# Reading a nanobody interface on acyl carrier protein phosphodiesterase

One helical isoleucine of the target, acyl carrier protein phosphodiesterase from Dyadobacter, meets the starting nanobody in two ways: it touches a phenylalanine from one binding loop and shares a main-chain hydrogen bond with another loop. All three loops, CDR1, CDR2 and CDR3, rest on the mostly helical surface around it.

Target sequence: MNFLAHLLLSGDNERVILGNYAGDFIKGRLTVERTVNWDQDYLLGLRLHRYIDSFTDAHPAVREAKKMVSRLFGKLSGIIIDIYFDYFLAKHFFEISGQDLTFYAQQMYGVIERNENFLPAEMKPMLRSMIRQDWLAGYATFEGIDLTFQRMSGRASYLEPIRYAGLELRENELFYEKCFLQFYPQLSLAADNFIRTGHS

Starting nanobody: QVQLVESGGGMVQPGGSLRLSCAASGFTISNYFMSWVRRAPGKGPEWVSYISGKIGFIIYADSVKGRFTISRDNAKNTLYLQMNSLKPEDTALYYCARVRFVPGRNNIYWGQGTQVTVSS

Here is the predicted structure of the unmutated complex.
Amino acid sequence: MNFLAHLLLSGDNERVILGNYAGDFIKGRLTVERTVNWDQDYLLGLRLHRYIDSFTDAHPAVREAKKMVSRLFGKLSGIIIDIYFDYFLAKHFFEISGQDLTFYAQQMYGVIERNENFLPAEMKPMLRSMIRQDWLAGYATFEGIDLTFQRMSGRASYLEPIRYAGLELRENELFYEKCFLQFYPQLSLAADNFIRTGHS
Amino acid sequence: QVQLVESGGGMVQPGGSLRLSCAASGFTISNYFMSWVRRAPGKGPEWVSYISGKIGFIIYADSVKGRFTISRDNAKNTLYLQMNSLKPEDTALYYCARVRFVPGRNNIYWGQGTQVTVSS
Repeated sequence: MNFLAHLLLSGDNERVILGNYAGDFIKGRLTVERTVNWDQDYLLGLRLHRYIDSFTDAHPAVREAKKMVSRLFGKLSGIIIDIYFDYFLAKHFFEISGQDLTFYAQQMYGVIERNENFLPAEMKPMLRSMIRQDWLAGYATFEGIDLTFQRMSGRASYLEPIRYAGLELRENELFYEKCFLQFYPQLSLAADNFIRTGHS
Repeated sequence: QVQLVESGGGMVQPGGSLRLSCAASGFTISNYFMSWVRRAPGKGPEWVSYISGKIGFIIYADSVKGRFTISRDNAKNTLYLQMNSLKPEDTALYYCARVRFVPGRNNIYWGQGTQVTVSS
């Protein structure tokens, strides 16, 4: 899953939201020794991020979606499916969350800005671009998804092929939507249980 | 005020059929994930089926695939569950639910349930 899903799946605790948002940028094991003085809700958010990714990668519906994409994009299928699924989350956002996507996006930008001191320094330019360009609301349209793939394709030469991945989404939208709708309810319940219990 | 009122439960022999109804008020069912959930005696809740909002995408639990059909009538704001080829293990209290998939919030709004009993 990408930024929108990680934010929504964190619930309402701002520090859990921040940990989940930052999760891809915090490297290495989260050992007791390393994390003993960390904010415990922020740490829960980091662990939740890794749990969501592990649950997603193991799910049969996600594996089916990755098989379809990998015919065209090979090992890039995971990156691509994460963006496709944030598109479907954004497309169905009101029926999933009961919230307006545009309003939710502005609330989340506010939460992240209030807690910016928890972020690695390299994330701060990305946060400014995310807010200025409204990335979270942009996931709801094919145009916004194409822009997302364009931005990511420029980060490294091996990512260049993903620039065109929005075409496959449009060609096979119903297939990927079925995979998302089979998967996301189970992910949401698993994330809720993880937060309540502090682990899987 | 959000309300969900289930009806159509009862006693039936194995192999029989029942049709459950859920009359919704205070919201438009086609804007939400709607679900049937059942609770058998001594067991926790089991999701039976989902229907997504505007596109009407349907998912069934493996235990009911091919026997149960979820549907809705948007003009009547009513959800249905057609249950065919009923088995004793289908005996449960059946709930209609409006579902949100957001951790930590009231992510399920339940009706009061309708009893289904399948026995010889």

All structures and binding outcomes here are computed predictions, with no experiment behind them. Numbering runs sequentially along each chain, without an antibody scheme, and the isoleucine is target Ile96. Mutations are always in the binder, and target residues are marked as such. Each variant is made from the best design so far, called the current lead.

## The CDR2 patch and the CDR3 loop

The first variant is Phe57Gln + Pro103Met. Phe57 in CDR2 lies against target Lys178, Leu181 and Gln182, while Pro103 in CDR3 sits among target Leu9, Ala191, Asp192 and Ile195. In terms of predicted binding, the pair makes the binder far inferior to the starting design. No reliable bound arrangement emerges. Losing a ring and lengthening a compact residue could each disturb the fit.

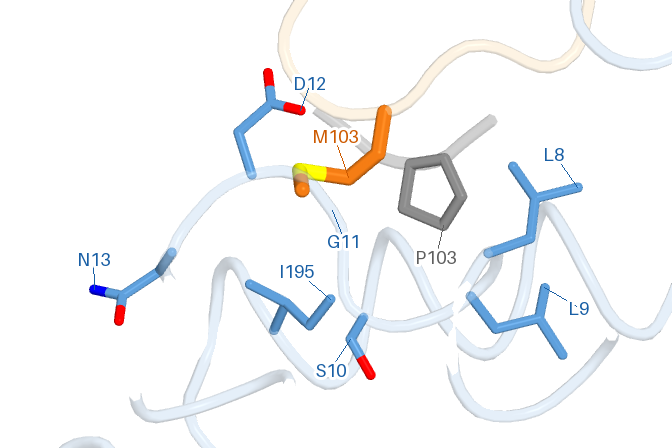
Pro103Met is laid onto the earlier design's pose near target Leu8, Leu9 and Ile195, with the old side chain gray, the new one orange and target residues blue. Throughout, dashed lines are the polar contacts of just the one model drawn; the discussion ignores those that don't recur across predictions.

Phe57Asp + Arg105Lys replaces the same ring, along with a CDR3 arginine that has no lasting target contact in the starting design. The computed outcome is strongly negative for binding, and the nanobody cannot be placed with confidence. A carboxylate beside the nonpolar target Leu181 is a plausible cause, since charged groups are costly to remove from water.

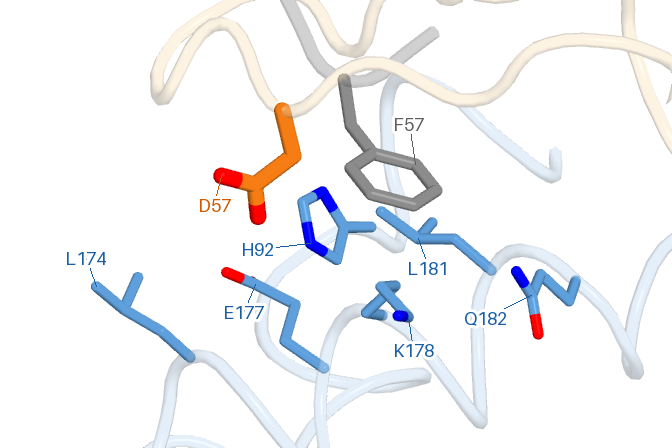
Phe57Asp is shown with target Glu177, Lys178, Leu181 and Gln182.

## The CDR1 edge

Tyr32Phe removes the hydroxyl from a ring that only grazes target Phe94 and Glu95. If this mutation is made, the binder is expected to bind better, and the variant becomes the current lead. Phe32 merely brushes target Glu95, so the contacts do not explain the gain.

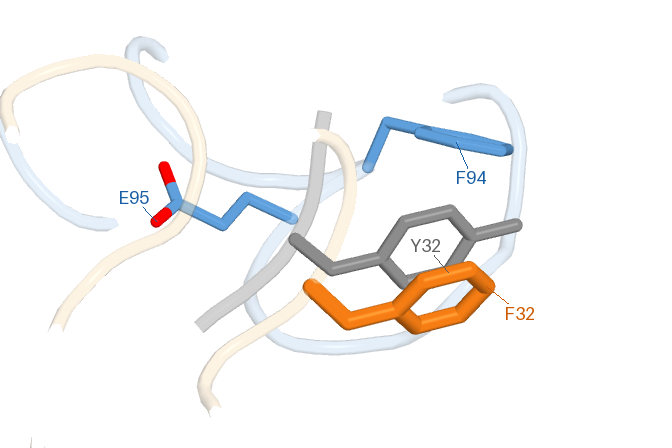
Tyr32Phe appears beside target Phe94 and Glu95.

## Around target Leu9, Glu95 and Leu181

Pro103Tyr changes the proline that, in the current lead, rests on target Leu9, Ala191 and Asp192. The takeaway is that predicted binding deteriorates sharply. No dependable pose remains. As this is a single mutation, position 103 is responsible, probably because tyrosine is too bulky for the space.

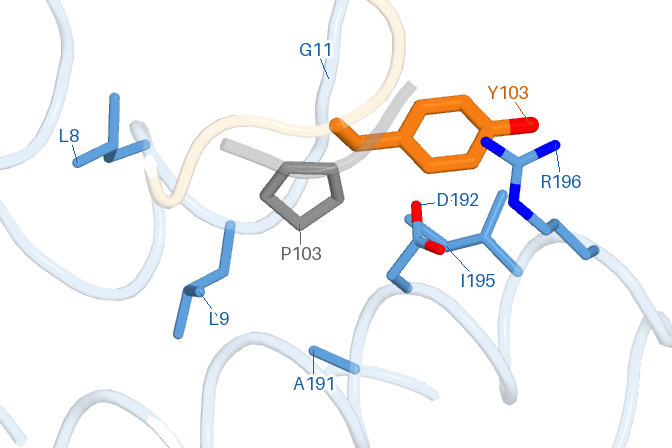
Pro103Tyr is drawn among target Leu9, Ala191, Asp192 and Ile195.

Phe57Tyr + Pro103Leu adds a hydroxyl to the ring on target Leu181 and puts leucine in place of the proline beside target Leu9. For binding the target, the pair is predicted to be far inferior to the current lead. The bound geometry is uncertain. Leucine may also be too large at 103, although the new hydroxyl could share the blame.

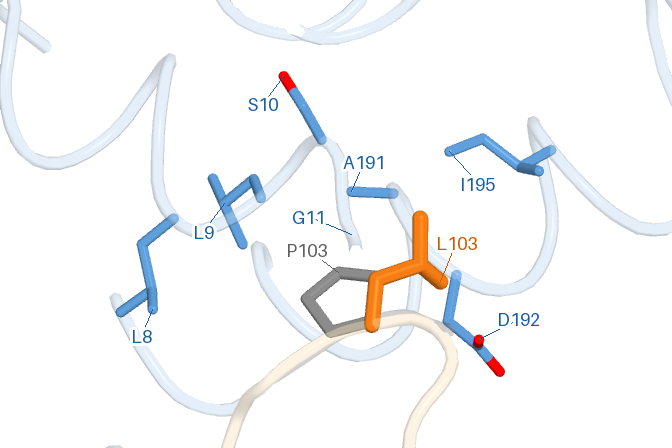
Pro103Leu is shown with target Leu9, Gly11, Ala191 and Asp192.

Gly53Asp + Pro103Gly removes that proline's ring and adds a side chain to a CDR2 glycine whose backbone hydrogen-bonds to target Glu95. Computed against the current lead, the outcome is negative for binding. Asp53 holds no steady contact, and backbone bonds vanish from Lys54 to target Glu95, Phe101 to target Ser188, and Gly104 to target Asp192. In exchange, the Gly103 backbone bonds to target Ser188, and Ile55 reaches target Glu95 and Leu181. Repulsion from target Glu95 and a looser CDR3 may both contribute.

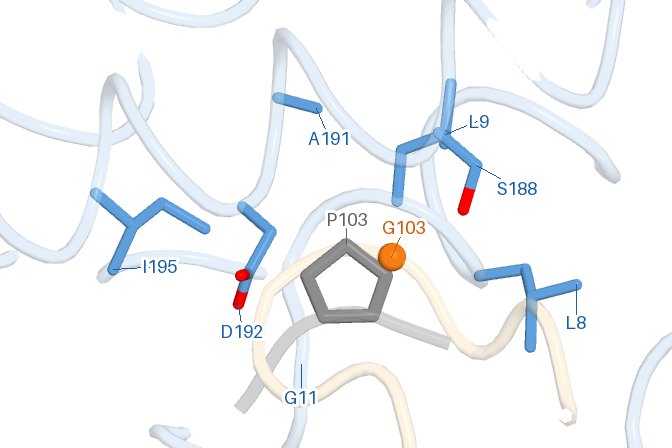
Pro103Gly appears with target Leu9, Ser188, Ala191 and Asp192.

Phe33Ile + Phe57Trp alters two rings, one in CDR1 on target Glu95 and Ile96, the other on target Lys178, Leu181 and Gln182. With these mutations, the binder is expected to bind worse. Ile33 keeps both partners, but Trp57 retains only target Leu181, which binder Ile59 now also touches. The larger ring seems to fit this helix less well, though a cost at 33 cannot be excluded.

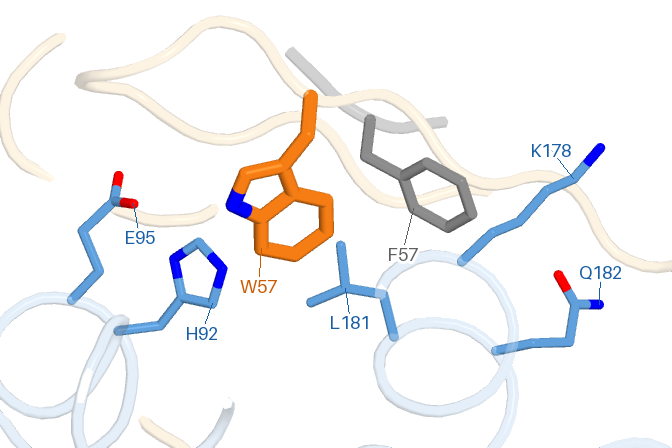
Phe57Trp is drawn beside target Lys178, Leu181 and Gln182.

## CDR3 and its CDR2 neighbors

Tyr50Pro + Phe101Ile changes two residues that meet target Pro185. Tyr50 belongs to CDR2. Phe101, in CDR3, also lies against target Tyr184 and Ser188, and its backbone hydrogen-bonds to target Ile96 and Ser188. The takeaway here is a steep fall in predicted binding, with no trustworthy pose. Proline may distort the strand at 50, or isoleucine, which branches close to the backbone, may fit poorly at 101.

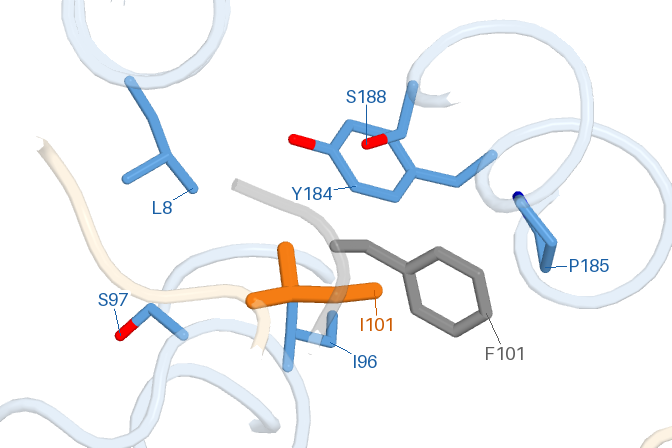
Phe101Ile is laid onto the earlier design's pose near target Ile96, Tyr184, Pro185 and Ser188.

Arg105Lys now comes alone, and in the current lead the arginine forms a salt bridge with target Asp12. In terms of modelled binding, the variant is on par with the current lead, which stays. Lys105 only skims target Asp12, so the bridge appears dispensable. This also points to Phe57Asp as the likely source of the loss in the earlier pair.

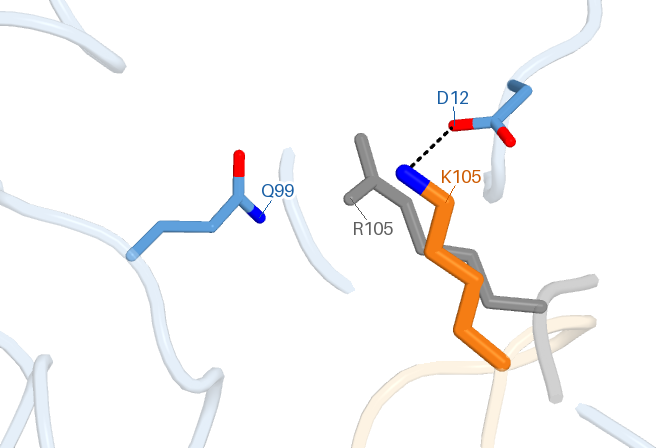
Arg105Lys is shown with target Asp12 and Gln99.

Ser52Arg + Phe101Pro replaces a CDR2 serine that lightly touches target Glu95 and the phenylalanine whose backbone pairs with target Ile96. The computed result is strongly negative for binding. No convincing complex forms. Proline lacks the amide hydrogen needed to donate a backbone bond, and arginine may crowd CDR2, so either could be responsible.

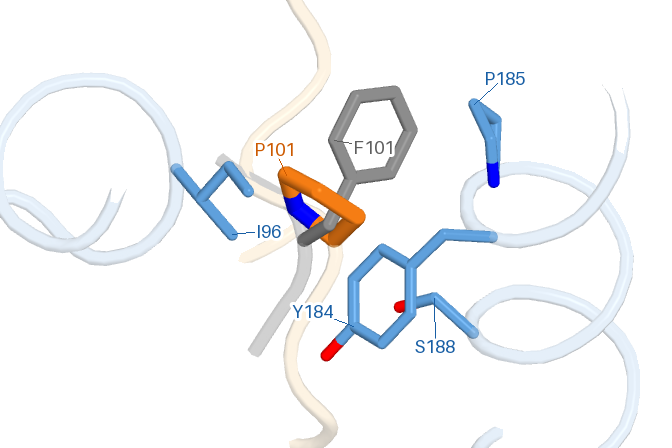
Phe101Pro appears among target Ile96, Tyr184, Pro185 and Ser188.

Phe57Leu + Arg100Asn shrinks the residue on target Lys178, Leu181 and Gln182, together with a CDR3 arginine lying along target Ser97 and Gly98. If both mutations are made, the binder is predicted to bind worse. Leu57 loses target Gln182 and Asn100 loses target Gly98, although Ile55 gains target Leu181. Reduced coverage at 57 or a short polar group at 100 might account for the decline.

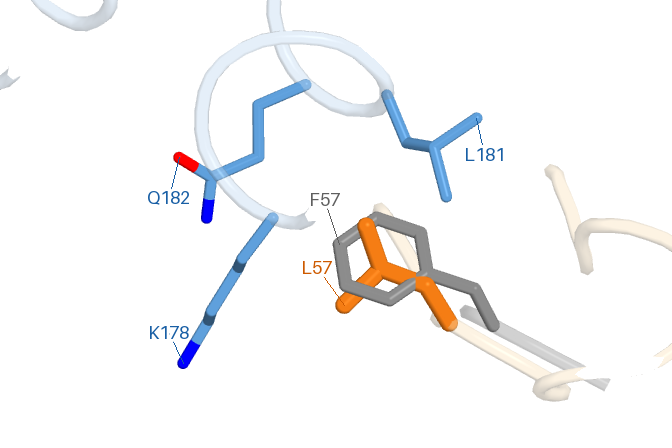
Phe57Leu is drawn with target Lys178, Leu181 and Gln182.

Pro103Val exchanges the proline on target Leu9, Ala191 and Asp192 for a branched hydrocarbon. The takeaway is that predicted binding holds steady, and the current lead keeps its proline. Val103 preserves these contacts and adds target Gly11. Valine is close to proline in size, which suggests that compact nonpolar bulk matters more here than the ring itself.

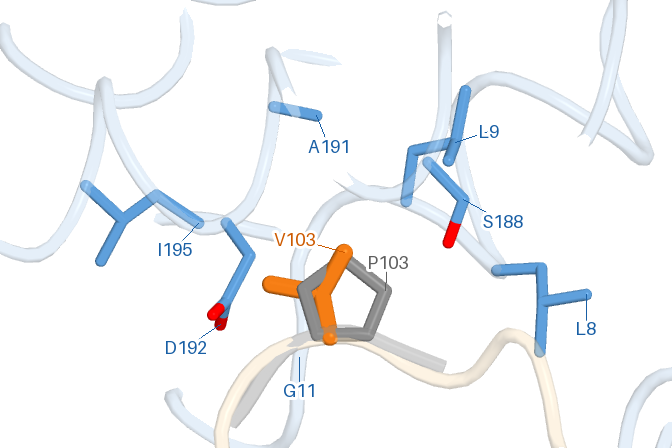
Pro103Val is shown among target Leu9, Gly11, Ala191 and Asp192.

Phe101Ser puts a small polar group in place of the ring against target Tyr184, Pro185 and Ser188. By prediction, this makes the binder far inferior to the current lead, and its placement becomes unreliable. Serine could in principle make the same backbone bonds, so the loss suggests that nonpolar packing at 101 is needed to seat the loop.

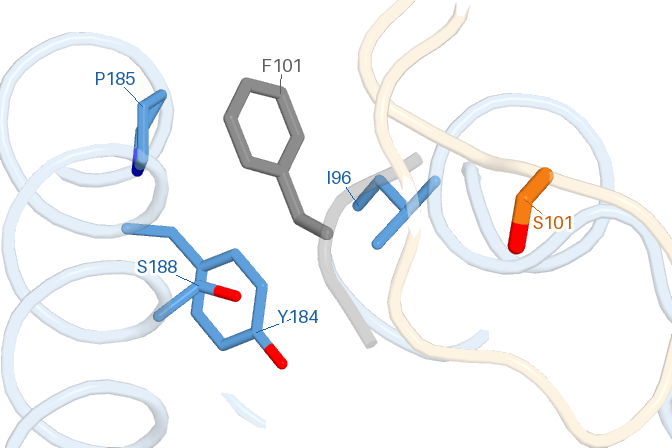
Phe101Ser is laid onto the earlier design's pose beside target Ile96, Tyr184, Pro185 and Ser188.

Arg100Leu + Phe101Leu replaces that same ring and the arginine along target Ser97 and Gly98. Computed against the current lead, the outcome is strongly positive for binding, and both leucines are carried forward.

Leu100 touches only target Ser97. Leu101 keeps the ring's contacts and backbone bonds, adding packing against target Ile96 and a backbone bond to target Tyr184. Elsewhere, Ile55 trades target His92 for target Leu181, Pro103 regains target Ile195, and Arg105 loses its salt bridge. Leucine may settle more snugly at 101, while an uncharged side chain at 100 may be easier to bury. This variant cannot separate the two effects.

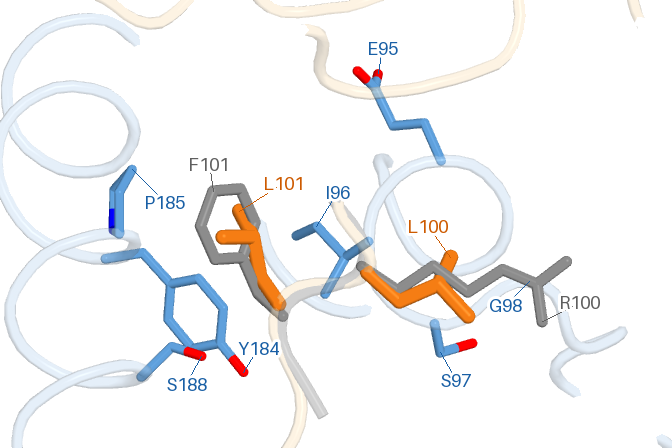
Arg100Leu + Phe101Leu is shown with target Ile96, Ser97, Gly98, Tyr184, Pro185 and Ser188.

## The target helix from Lys91 to Ser97

Lys54Arg + Leu101Phe changes a CDR2 lysine whose backbone bonds to target Glu95, and restores the ring where leucine presses on target Ile96. With this pair, the binder is expected to bind about equally well, so the current lead stands. Arg54 keeps the backbone bond and reaches target Lys91 and His92, placing like charges close together. Phe101 gives up leucine's extra contacts, and the Arg105 salt bridge returns. The tie hints that Leu100 supplied much of the previous gain, but Arg54 could be offsetting a loss at 101.

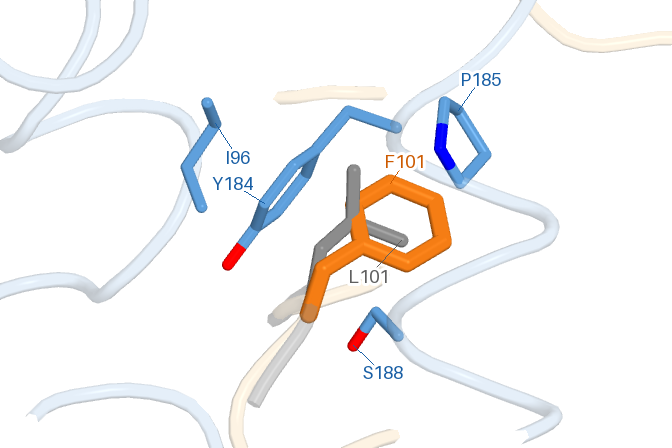
Leu101Phe appears with target Ile96, Tyr184, Pro185 and Ser188.

Lys54Leu + Ile58Thr alters the same lysine at target Glu95 and a CDR2 isoleucine with no persistent target contact. The takeaway is that predicted binding improves, making this the current lead. Leu54 retains the backbone bond and lies against target Lys91 and His92, while binder Asn31 gains contact with target Phe94. Leucine plausibly covers this patch without charge repulsion. Thr58 makes no steady contact, but it could contribute indirectly.

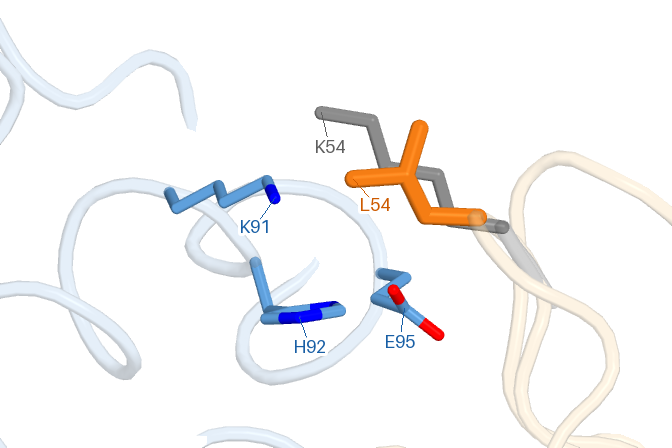
Lys54Leu is drawn beside target Lys91, His92 and Glu95.

Gly53Asn + Leu100Thr replaces the glycine bonded to target Glu95 and the leucine on target Ser97. In terms of predicted binding, the variant is far inferior to the current lead. Both new residues keep those contacts, but Leu54 loses target Lys91 and its bond to target Glu95, and Ile59 leaves target Gln182. Pro103 gains target Ala191, and Arg105 again bridges to target Asp12. Both substitutions tried at 53 coincide with loss of the neighboring backbone bond, suggesting that a side chain here reshapes CDR2. Added polarity at 100 may also cost something.

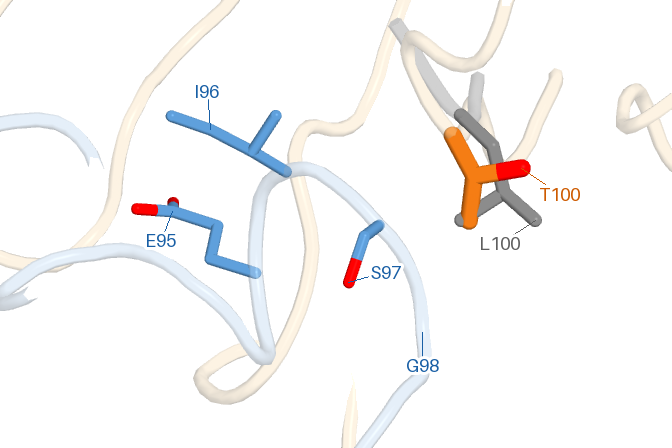
Leu100Thr is shown with target Glu95, Ile96, Ser97 and Gly98.

## The whole interface

The best design carries Tyr32Phe + Lys54Leu + Ile58Thr + Arg100Leu + Phe101Leu. It is predicted to bind far better than the starting nanobody, and its interface is modelled with confidence.

Final sequence: QVQLVESGGGMVQPGGSLRLSCAASGFTISNFFMSWVRRAPGKGPEWVSYISGLIGFTIYADSVKGRFTISRDNAKNTLYLQMNSLKPEDTALYYCARVLLVPGRNNIYWGQGTQVTVSS

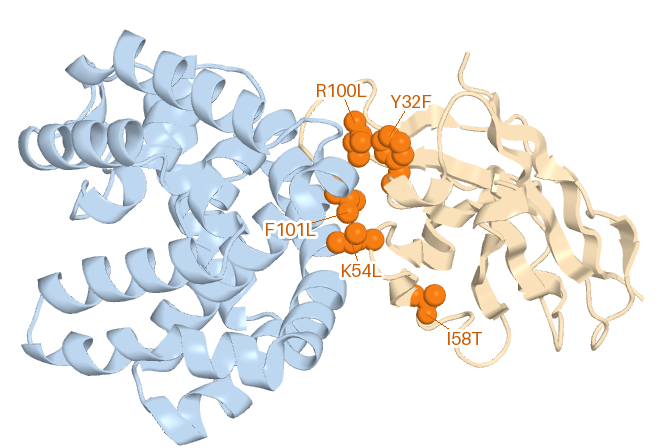
The final complex shows the target in pale blue and the binder in pale orange, with side chains that differ from the start as orange spheres.

In CDR3, the predictions favor a nonpolar stretch held by backbone hydrogen bonds to target Ile96, Tyr184 and Asp192. Binder position 101 suits leucine or phenylalanine, and 103 suits a compact proline or valine against target Leu9. Leucine is the best-supported choice at 100, although it is never tested alone. The salt bridge from 105 appears optional.

In CDR2, they favor glycine at 53 beside target Glu95, leucine at 54 against target Lys91 and His92, and phenylalanine at 57 across target Lys178, Leu181 and Gln182. These preferences all rest on paired mutations. In CDR1, phenylalanine is favored over tyrosine at 32, and Phe33 remains on target Glu95 and Ile96.

The predictions argue most clearly against serine at 101 and tyrosine at 103. With less certainty, they also discourage other long side chains at 103, proline at 50 or 101, a side chain at 53, and replacement of Phe57.